The target is a DUF6966 domain-containing protein from Microbacterium hydrothermale: MVTRPDEAARNRGAFVTVARSLAQFLRDHDEKRWSGSIATLAERAEAAGDGDDIRQVASQTLRLFGGMGSLNDVMLPVDGSYPREVNARLDALTSELYTAAHALIPSR

The starting binder is a 118-residue nanobody: QVQLQESGGGLVQAGGSLRLSCAASGTIFSILNMGWYRQAPGKERELVAGIEVDGSLKYADSVKSRFTISRDNAKNTVYLQMNSLKPEDTAVYYCAAKNGDKLGRLYWGQGTQVTVSS

Backbone model:
Amino acid sequence: MVTRPDEAARNRGAFVTVARSLAQFLRDHDEKRWSGSIATLAERAEAAGDGDDIRQVASQTLRLFGGMGSLNDVMLPVDGSYPREVNARLDALTSELYTAAHALIPSR
Amino acid sequence: QVQLQESGGGLVQAGGSLRLSCAASGTIFSILNMGWYRQAPGKERELVAGIEVDGSLKYADSVKSRFTISRDNAKNTVYLQMNSLKPEDTAVYYCAAKNGDKLGRLYWGQGTQVTVSS
């Protein structure tokens, strides 16, 4: 299936929005390494066209998931513990990023 | 569902060695990515070492060349060999596992204390 041009623009915009939200959330909780990595992907996605550039950003984003110490394994401490509310919000944002990145790659 | 039991922690002098073991049950061991995290008092829990299903290894910079992760699929066990131990290695060490799902979440052991005296 081929993504239509208007859908591609919406998908790119959605990716940039969630990536910026996640980067800010990570920064607010002093997770600067991951925050910087995600912010860079957002910048590249915003500057990309609908061709190989956006697909490369999507592929790079997806490679951040899955293994030990991956993006979805990050836990944010608050006062020596890992509060459920903060880390549930983190999990939601990382899941949204995964979905948004996947939407940038055309179906087979 | 996945259960992880650590052993091998204890008190050791600086420069010494310790080997941690983590036995896994409740799933097919060979499909798990496995690893060790540690948490020192007042610090964040950090990945120390990981061993992926495909055999790929990961280490924190602070432990490279001193620690070795390995697995024995026949015994459903992952190991952490810790050499040249330093007081800064003092922490609770947690075994962690996840299947290969991209959004999979970690299963945790209860932890084992490692204390390195100067």
């Amino acid at each position: 299936m081929v993504t239509r041009p208007d859908e591609a623009a919406r998908n790119r915009g959605a990716f940039v929005t969630v990536a910026r939200s996640l980067a800010q959330f990570l920064r607010d909780h002093d997770e600067k390494r991951w925050s910087g990595s995600i912010a860079t992907l957002a910048e590249r996605a915003e500057a990309a066209g609908d061709g190989d550039d956006i697909r490369q950003v999507a592929s790079q984003t997806l490679r951040l998931f899955g293994g030990m110490g991956s993006l979805n394994d990050v836990m944010l401490p608050v006062d020596g513990s890992y509060p459920r509310e903060v880390n549930a919000r983190l999990d939601a944002l990382t899941s949204e990023l995964y979905t948004a990145a996947h939407a940038l790659i055309p179906s087979r | 569902q996945v259960q992880l039991q650590e052993s091998g922690g204890g008190l050791v002098q600086a420069g010494g060695s310790l080997r941690l073991s983590c036995a896994a049950s409740g799933t097919i061991f060979s499909i798990l990515n496995m690893g060790w995290y540690r948490q020192a008092p007042g610090k964040e829990r950090e990945l120390v070492a990981g061993i992926e299903v495909d055999g790929s290894l990961k280490y924190a910079d602070s432990v490279k060349s001193r620690f070795t992760i390995s697995r024995d699929n026949a015994k459903n066990t992952v190991y952490l060999q810790m050499n040249s131990l330093k007081p800064e290695d003092t922490a609770v060490y947690y075994c962690a596992a996840k299947n290969g799902d991209k959004l999979g979440r970690l299963y945790w052991g209860q932890g084992t204390q490692v204390t390195v005296s100067s």

The site centers on a target loop running from Phe65 to Ser70, where Met68 sits among glycines. Helices contribute Asn72, Asp73, Asp91, Ser95 and Tyr98, and loop residues Met75, Pro77 and Tyr82 complete the surface. The nanobody meets it with its three binding loops, CDR1 to CDR3, and part of its framework. Numbering is sequential along each chain.

All structures and binding effects here are computed predictions, not measurements. Each candidate is built on the best design so far, called the reference, and compared with it.

## Candidate 1: L103R

When L103R is introduced into the starting design, predicted binding declines. Leu103 in CDR3 rests against the target's Phe65 and Tyr98. Arginine keeps Tyr98 and hydrogen-bonds to target Thr99, but gives up Phe65. Other hydrogen bonds form elsewhere, while those to target Gly66 disappear. The aromatic pair probably suits a hydrophobic partner better than a charged one.

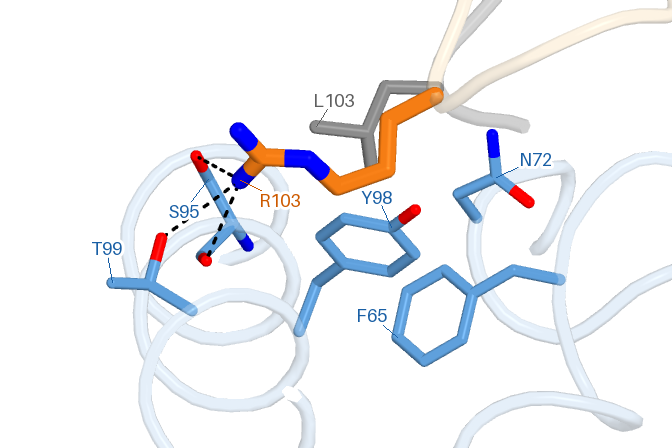
L103R, with the old side chain in gray, the new one in orange, and target residues including Phe65, Tyr98 and Thr99 in blue. These views use one predicted model apiece and draw its polar contacts as dashes; the text goes by what most predictions agree on, which may be fewer bonds.

## Candidate 2: G35N+K98S

G35N+K98S makes predicted binding much weaker. Gly35 in CDR1 only grazes target Met68, but Lys98 in CDR3 hydrogen-bonds to the target's Gly66, Gly67 and Ser70 and forms a salt bridge with Asp73. Serine is probably too short to do that work, and it carries no charge. The variant cannot be placed reliably on the target, however, and either swap could be responsible.

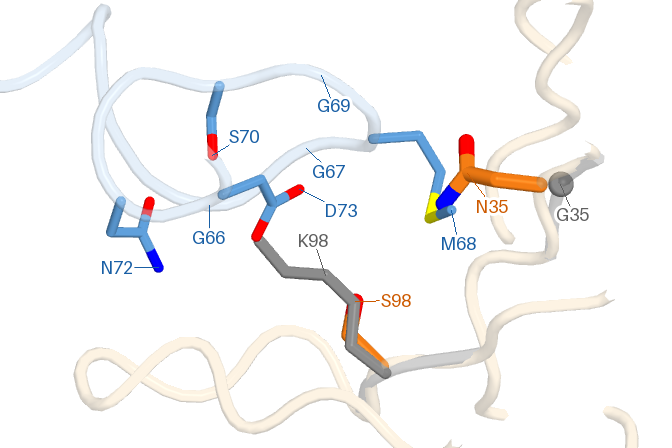
K98S and G35N, laid onto the reference pose, beside target Gly66 to Ser70, Asn72 and Asp73.

## Candidate 3: N33Y+G50I+K58L+K102I

N33Y+G50I+K58L+K102I is a large loss for predicted binding. In the reference, binder Asn33, Gly50 and Lys58 gather around target Met68, while Lys102 in CDR3 lies against target Phe65 and Tyr98. Larger side chains at 33 and 50 may crowd the methionine, and leucine cannot reproduce the hydrogen bond from Lys58 to its backbone. With no dependable structure for the variant, these remain guesses.

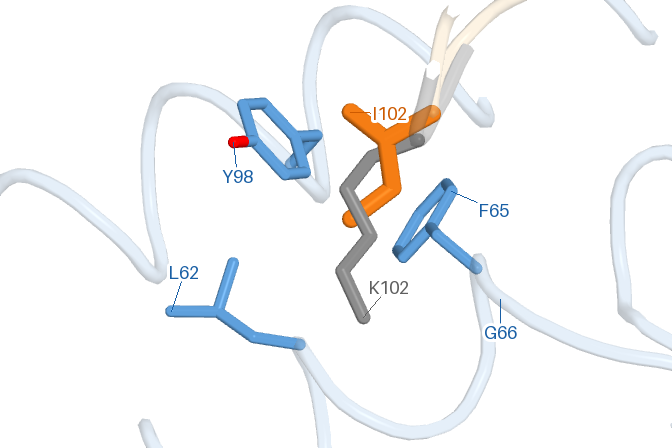
K102I near target Leu62, Phe65, Gly66 and Tyr98.

## Candidate 4: D101R+R105A

The modelled grip of the D101R+R105A variant loosens sharply. Both positions are in CDR3. Asp101 hardly meets the target, whereas Arg105 forms a salt bridge with target Asp91 and a hydrogen bond to the Asn72 backbone. Alanine's side chain can do neither, a plausible cause, though the new pose is uncertain and the charge reversal at 101 may also matter.

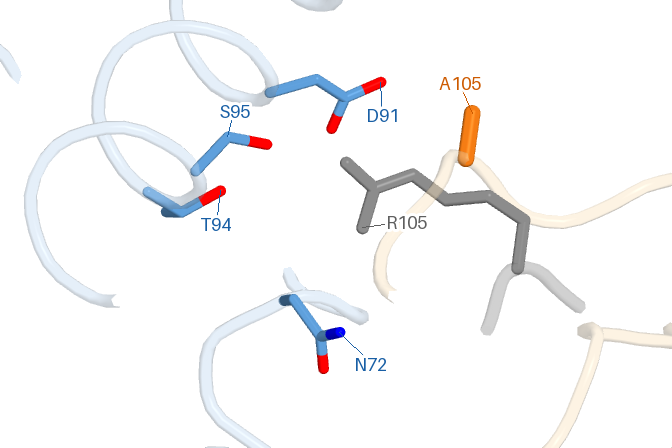
R105A near target Asn72, Asp91, Thr94 and Ser95.

## Candidate 5: K102P

When K102P goes into the reference, predicted binding improves. Proline keeps the lysine's contact with target Tyr98 and its backbone hydrogen bond to Asn72. It loses Phe65, and the hydrogen bonds from binder positions 98 and 102 to target Gyl66 also go. Lost contacts do not explain a gain, but proline's ring may hold CDR3 in a shape that fits the site. This becomes the reference.

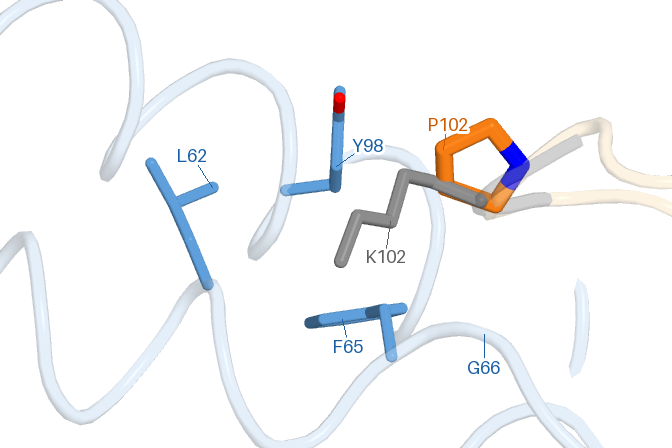
K102P beside target Leu62, Phe65, Gly66 and Tyr98.

## Candidate 6: N33I+K98N

N33I+K98N makes computed binding weaker. In CDR1, Ile33 leans on target Met68 as the asparagine does. The visible change is at binder position 98, where lysine's network with target Gly67, Met68, Ser70 and Asp73 shrinks to a hydrogen bond with Asp73. Lysine's reach and charge appear to matter, although the two swaps are not tested separately.

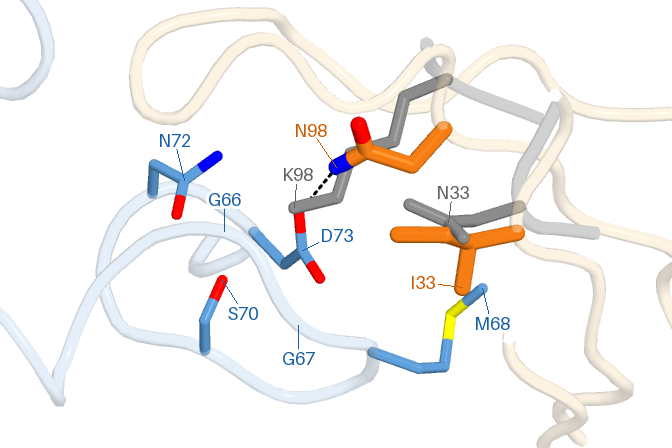
K98N and N33I with target Gly67, Met68, Ser70 and Asp73.

## Candidate 7: E52D+R105K

E52D+R105K is a gain for predicted binding. Both swaps preserve charge. In CDR2, the shorter Asp52 stops packing against target Met68 but still hydrogen-bonds to its backbone and touches Gly67. Lys105 keeps the salt bridge to target Asp91 and makes a hydrogen bond to the Asn72 backbone that arginine lacks in the current reference. That bond may help, but the credit belongs to the pair, and both are carried forward.

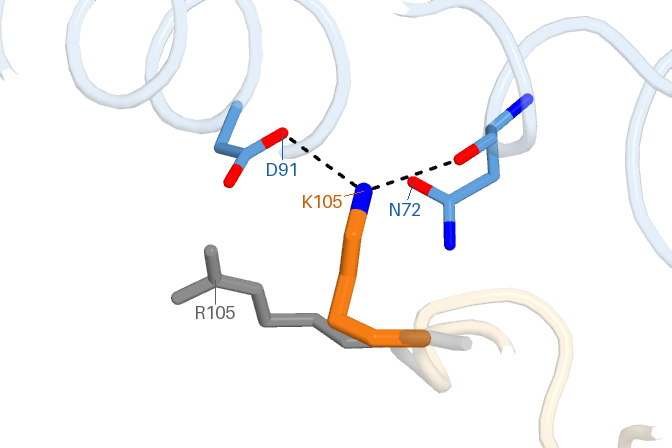
R105K with target Asn72 and Asp91.

## Candidate 8: G100A

The predicted grip of the G100A variant neither tightens nor loosens. Gly100 in CDR3 has no lasting contact with the target, and alanine merely brushes target Gly66. There seems to be room for a methyl group but little for it to do. The reference keeps glycine.

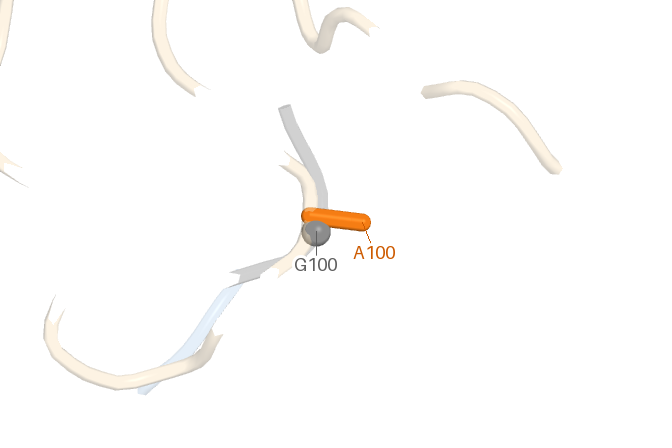
G100A, with no target residue close enough to be drawn.

## Candidate 9: G35I

When G35I is introduced, modelled binding declines. Isoleucine presses against target Met68, which glycine only skims. Meanwhile, binder Asp52 loses its hydrogen bond to the Met68 backbone, and both Asp52 and Lys98 stop packing against target Gly67. The new side chain may nudge the target loop away from its partners, so an added hydrophobic contact can cost more than it brings.

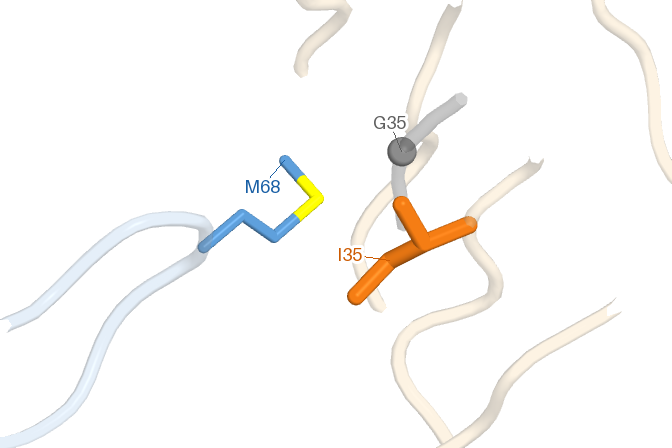
G35I next to target Met68.

## Candidate 10: M34A+N99Y+G100A+G104S

M34A+N99Y+G100A+G104S makes predicted binding stronger. Position 34 in CDR1 stays at the fringe of target Met68. In CDR3, Tyr99 loses asparagine's faint touch on target Gly66, Ala100 has no stable contact, and Ser104 retains glycine's backbone hydrogen bond to target Asn72. Binder Lys105 now also nestles against target Asp91.

These small changes do not clearly explain the gain, which may come from loop shape. G100A is neutral alone, and the others are not isolated. All four enter the reference.

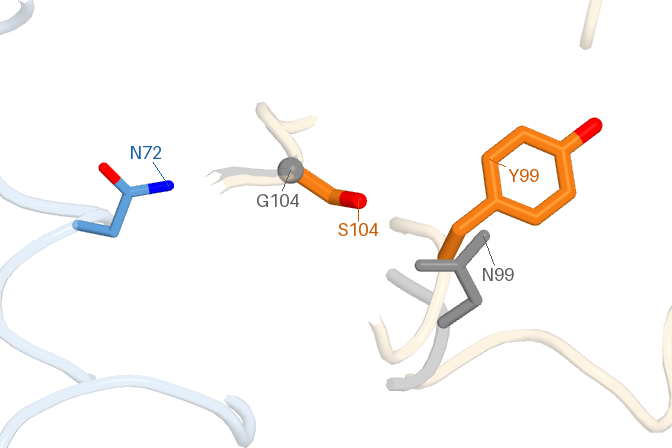
G104S and N99Y, shown with target Asn72.

## Candidate 11: G35S

G35S is a large loss for computed binding. Serine gives up glycine's light contact with target Met68, and binder Leu106 loses the methionine too. Bulk alone cannot be the explanation, since the larger isoleucine costs less against its own reference. Perhaps any side chain here disturbs how Met68 is seated, and a polar one offers no hydrophobic contact in return.

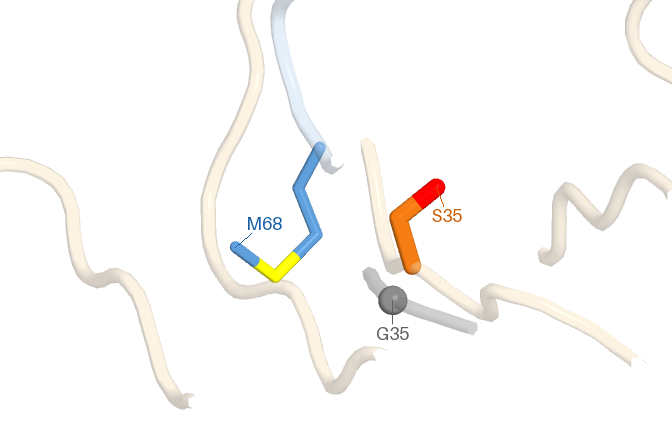
G35S next to target Met68.

## Candidate 12: I51L

The modelled grip of the I51L variant is about the same as that of the reference. Either residue at this CDR2 position makes only glancing contact with target Met68, so trading one hydrophobic isomer for the other probably changes little that the target can feel. Ile51 stays.

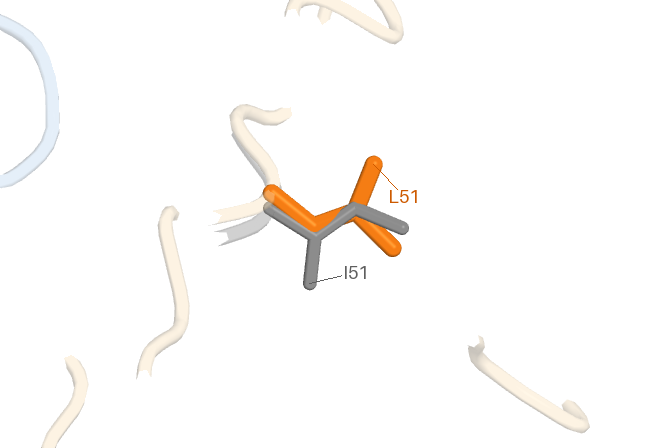
I51L, with no target residue near enough to show.

## Candidate 13: A96S

When A96S is introduced, predicted binding holds steady. At the base of CDR3, alanine and serine both sit at the edge of contact with target Met68. The added hydroxyl seems tolerated without finding a partner on the target, and the swap is not kept.

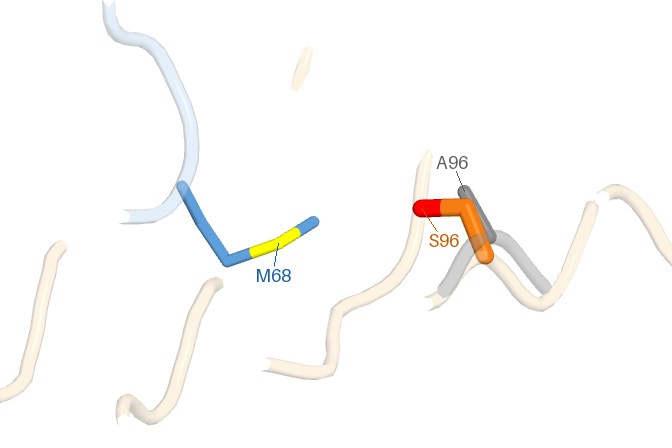
A96S near target Met68.

## Candidate 14: I51L+D52E+P102I+S104Y

I51L+D52E+P102I+S104Y makes predicted binding much weaker. The contacts give little warning. Leu51 drifts from target Met68, but Glu52 keeps aspartate's partners and Tyr104 keeps the backbone bond to target Asn72. Ile102 touches target Phe65 and Gly66 as well as Tyr98, though it loses proline's backbone bond to Asn72. That loss, or a less constrained CDR3, could contribute, but no single swap can be blamed.

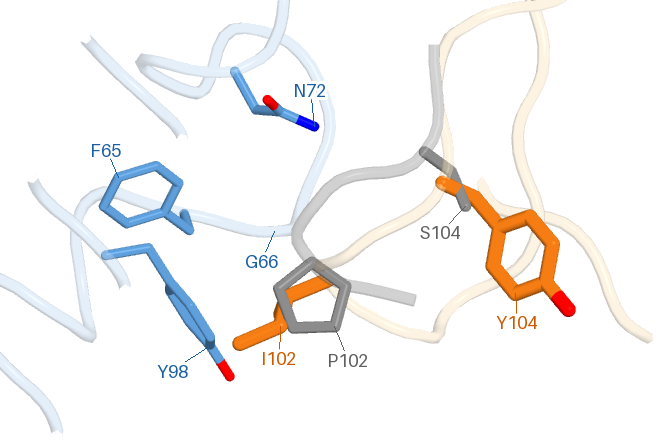
P102I and S104Y with target Phe65, Gly66, Asn72 and Tyr98.

## Candidate 15: D52H+L106F

D52H+L106F is a heavy loss for modelled binding. In the reference, binder Asp52 engages the target loop at Gly67 and Met68, while Leu106 in CDR3 fits against Met68 and Asp73. Both swaps bring in larger rings that might crowd the loop, but the variant has no trustworthy pose to confirm this.

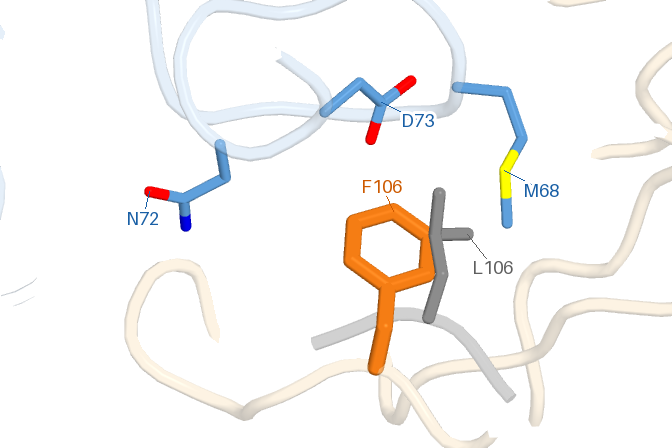
L106F beside target Met68, Asn72 and Asp73.

## Candidate 16: L106V

The predicted grip of the L106V variant loosens. Valine still touches target Asp73 but no longer reaches Met68. The framework contacts also rearrange: binder Tyr37 and Gln39 gain hydrogen bonds, while Glu44 and Arg45 let go of target Pro77 and Tyr82, respectively. Leucine's length and shape probably help seat the nanobody against the methionine.

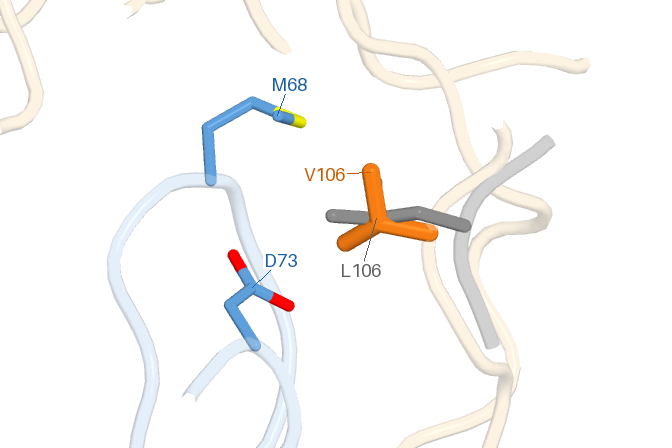
L106V with target Met68 and Asp73.

## Candidate 17: N33G+G35Y+K98Q+L106I

When N33G+G35Y+K98Q+L106I is introduced, computed binding declines steeply. All four binder positions border target Met68 in the reference. The swaps remove the side chain at 33, add a large ring at 35, erase the charge that pairs with target Asp73, and move the branch point at 106. No reliable binding arrangement emerges, so their effects cannot be separated.

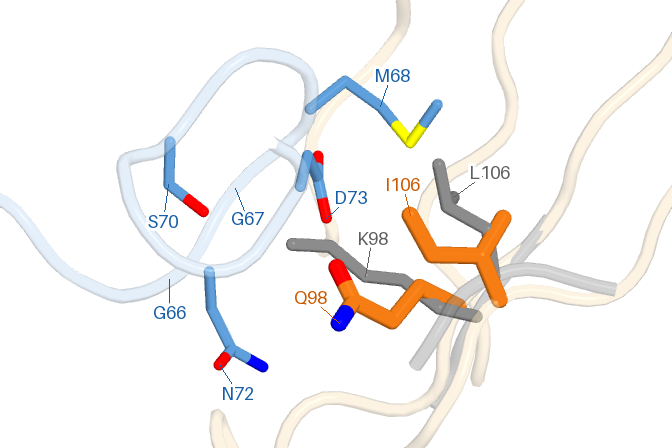
K98Q and L106I, laid onto the reference pose, near target Gly67, Met68, Ser70 and Asp73.

## Candidate 18: I51A+D52N+S104L+L106F

I51A+D52N+S104L+L106F makes predicted binding far weaker. Ala51 and Asn52 preserve their predecessors' contacts, so the visible losses lie in CDR3. Leu104 drops the backbone bond to target Asn72, and Phe106 trades target Met68 for Asn72. Binder Leu103 shifts from target Phe65 toward Ser95, and Lys105 loses its bond to Asn72. The bulkier residues may displace CDR3, and new contacts between binder Tyr37 and target Asp73 apparently do not compensate.

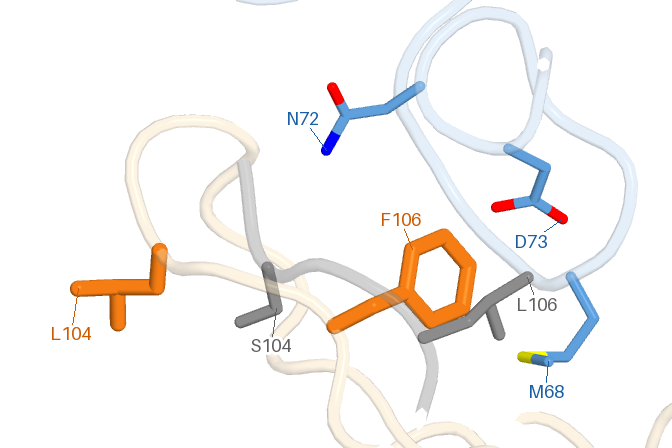
L106F and S104L with target Met68, Asn72 and Asp73.

## The final design

Candidate 10 is the best overall, carrying M34A+E52D+N99Y+G100A+K102P+G104S+R105K relative to the start. Its predicted binding is far better than the starting design's, and its interface is modelled with moderate confidence.

Its sequence is: QVQLQESGGGLVQAGGSLRLSCAASGTIFSILNAGWYRQAPGKERELVAGIDVDGSLKYADSVKSRFTISRDNAKNTVYLQMNSLKPEDTAVYYCAAKYADPLSKLYWGQGTQVTVSS

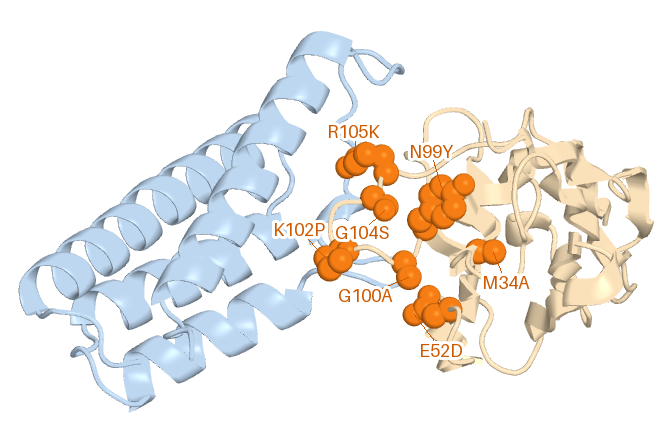
The final complex, with the target in pale blue, the binder in pale orange, and side chains that differ from the start as orange spheres.

## What this target wants

The predictions favor a binder that surrounds target Met68 while hydrogen-bonding to the neighboring backbone. Binder Asn33, Leu47, Lys58, Lys98 and Leu106 line the methionine, and Asp52, Lys58 and Lys98 supply the bonds. They also favor long, positively charged side chains opposite the target's aspartates, with Lys98 facing Asp73 and Lys105 facing Asp91.

Along CDR3, the preferred pattern is proline at 102, hydrophobic leucine at 103 against target Phe65 and Tyr98, and a small residue at 104, with this stretch of backbone bonding to target Asn72. Framework residues Glu44, Arg45 and Trp108 extend the interface to target Pro77, Tyr82 and Met75, though no swap tests them.

Single swaps argue against replacing binder Gly35, putting arginine at 103 or shortening Leu106. Combined swaps suggest, less directly, avoiding loss of charge at 98 or 105 and added bulk at 104 or 106. New contacts alone are a poor guide: the predictions favor designs that keep the existing fit around the target's Met68 and Asn72.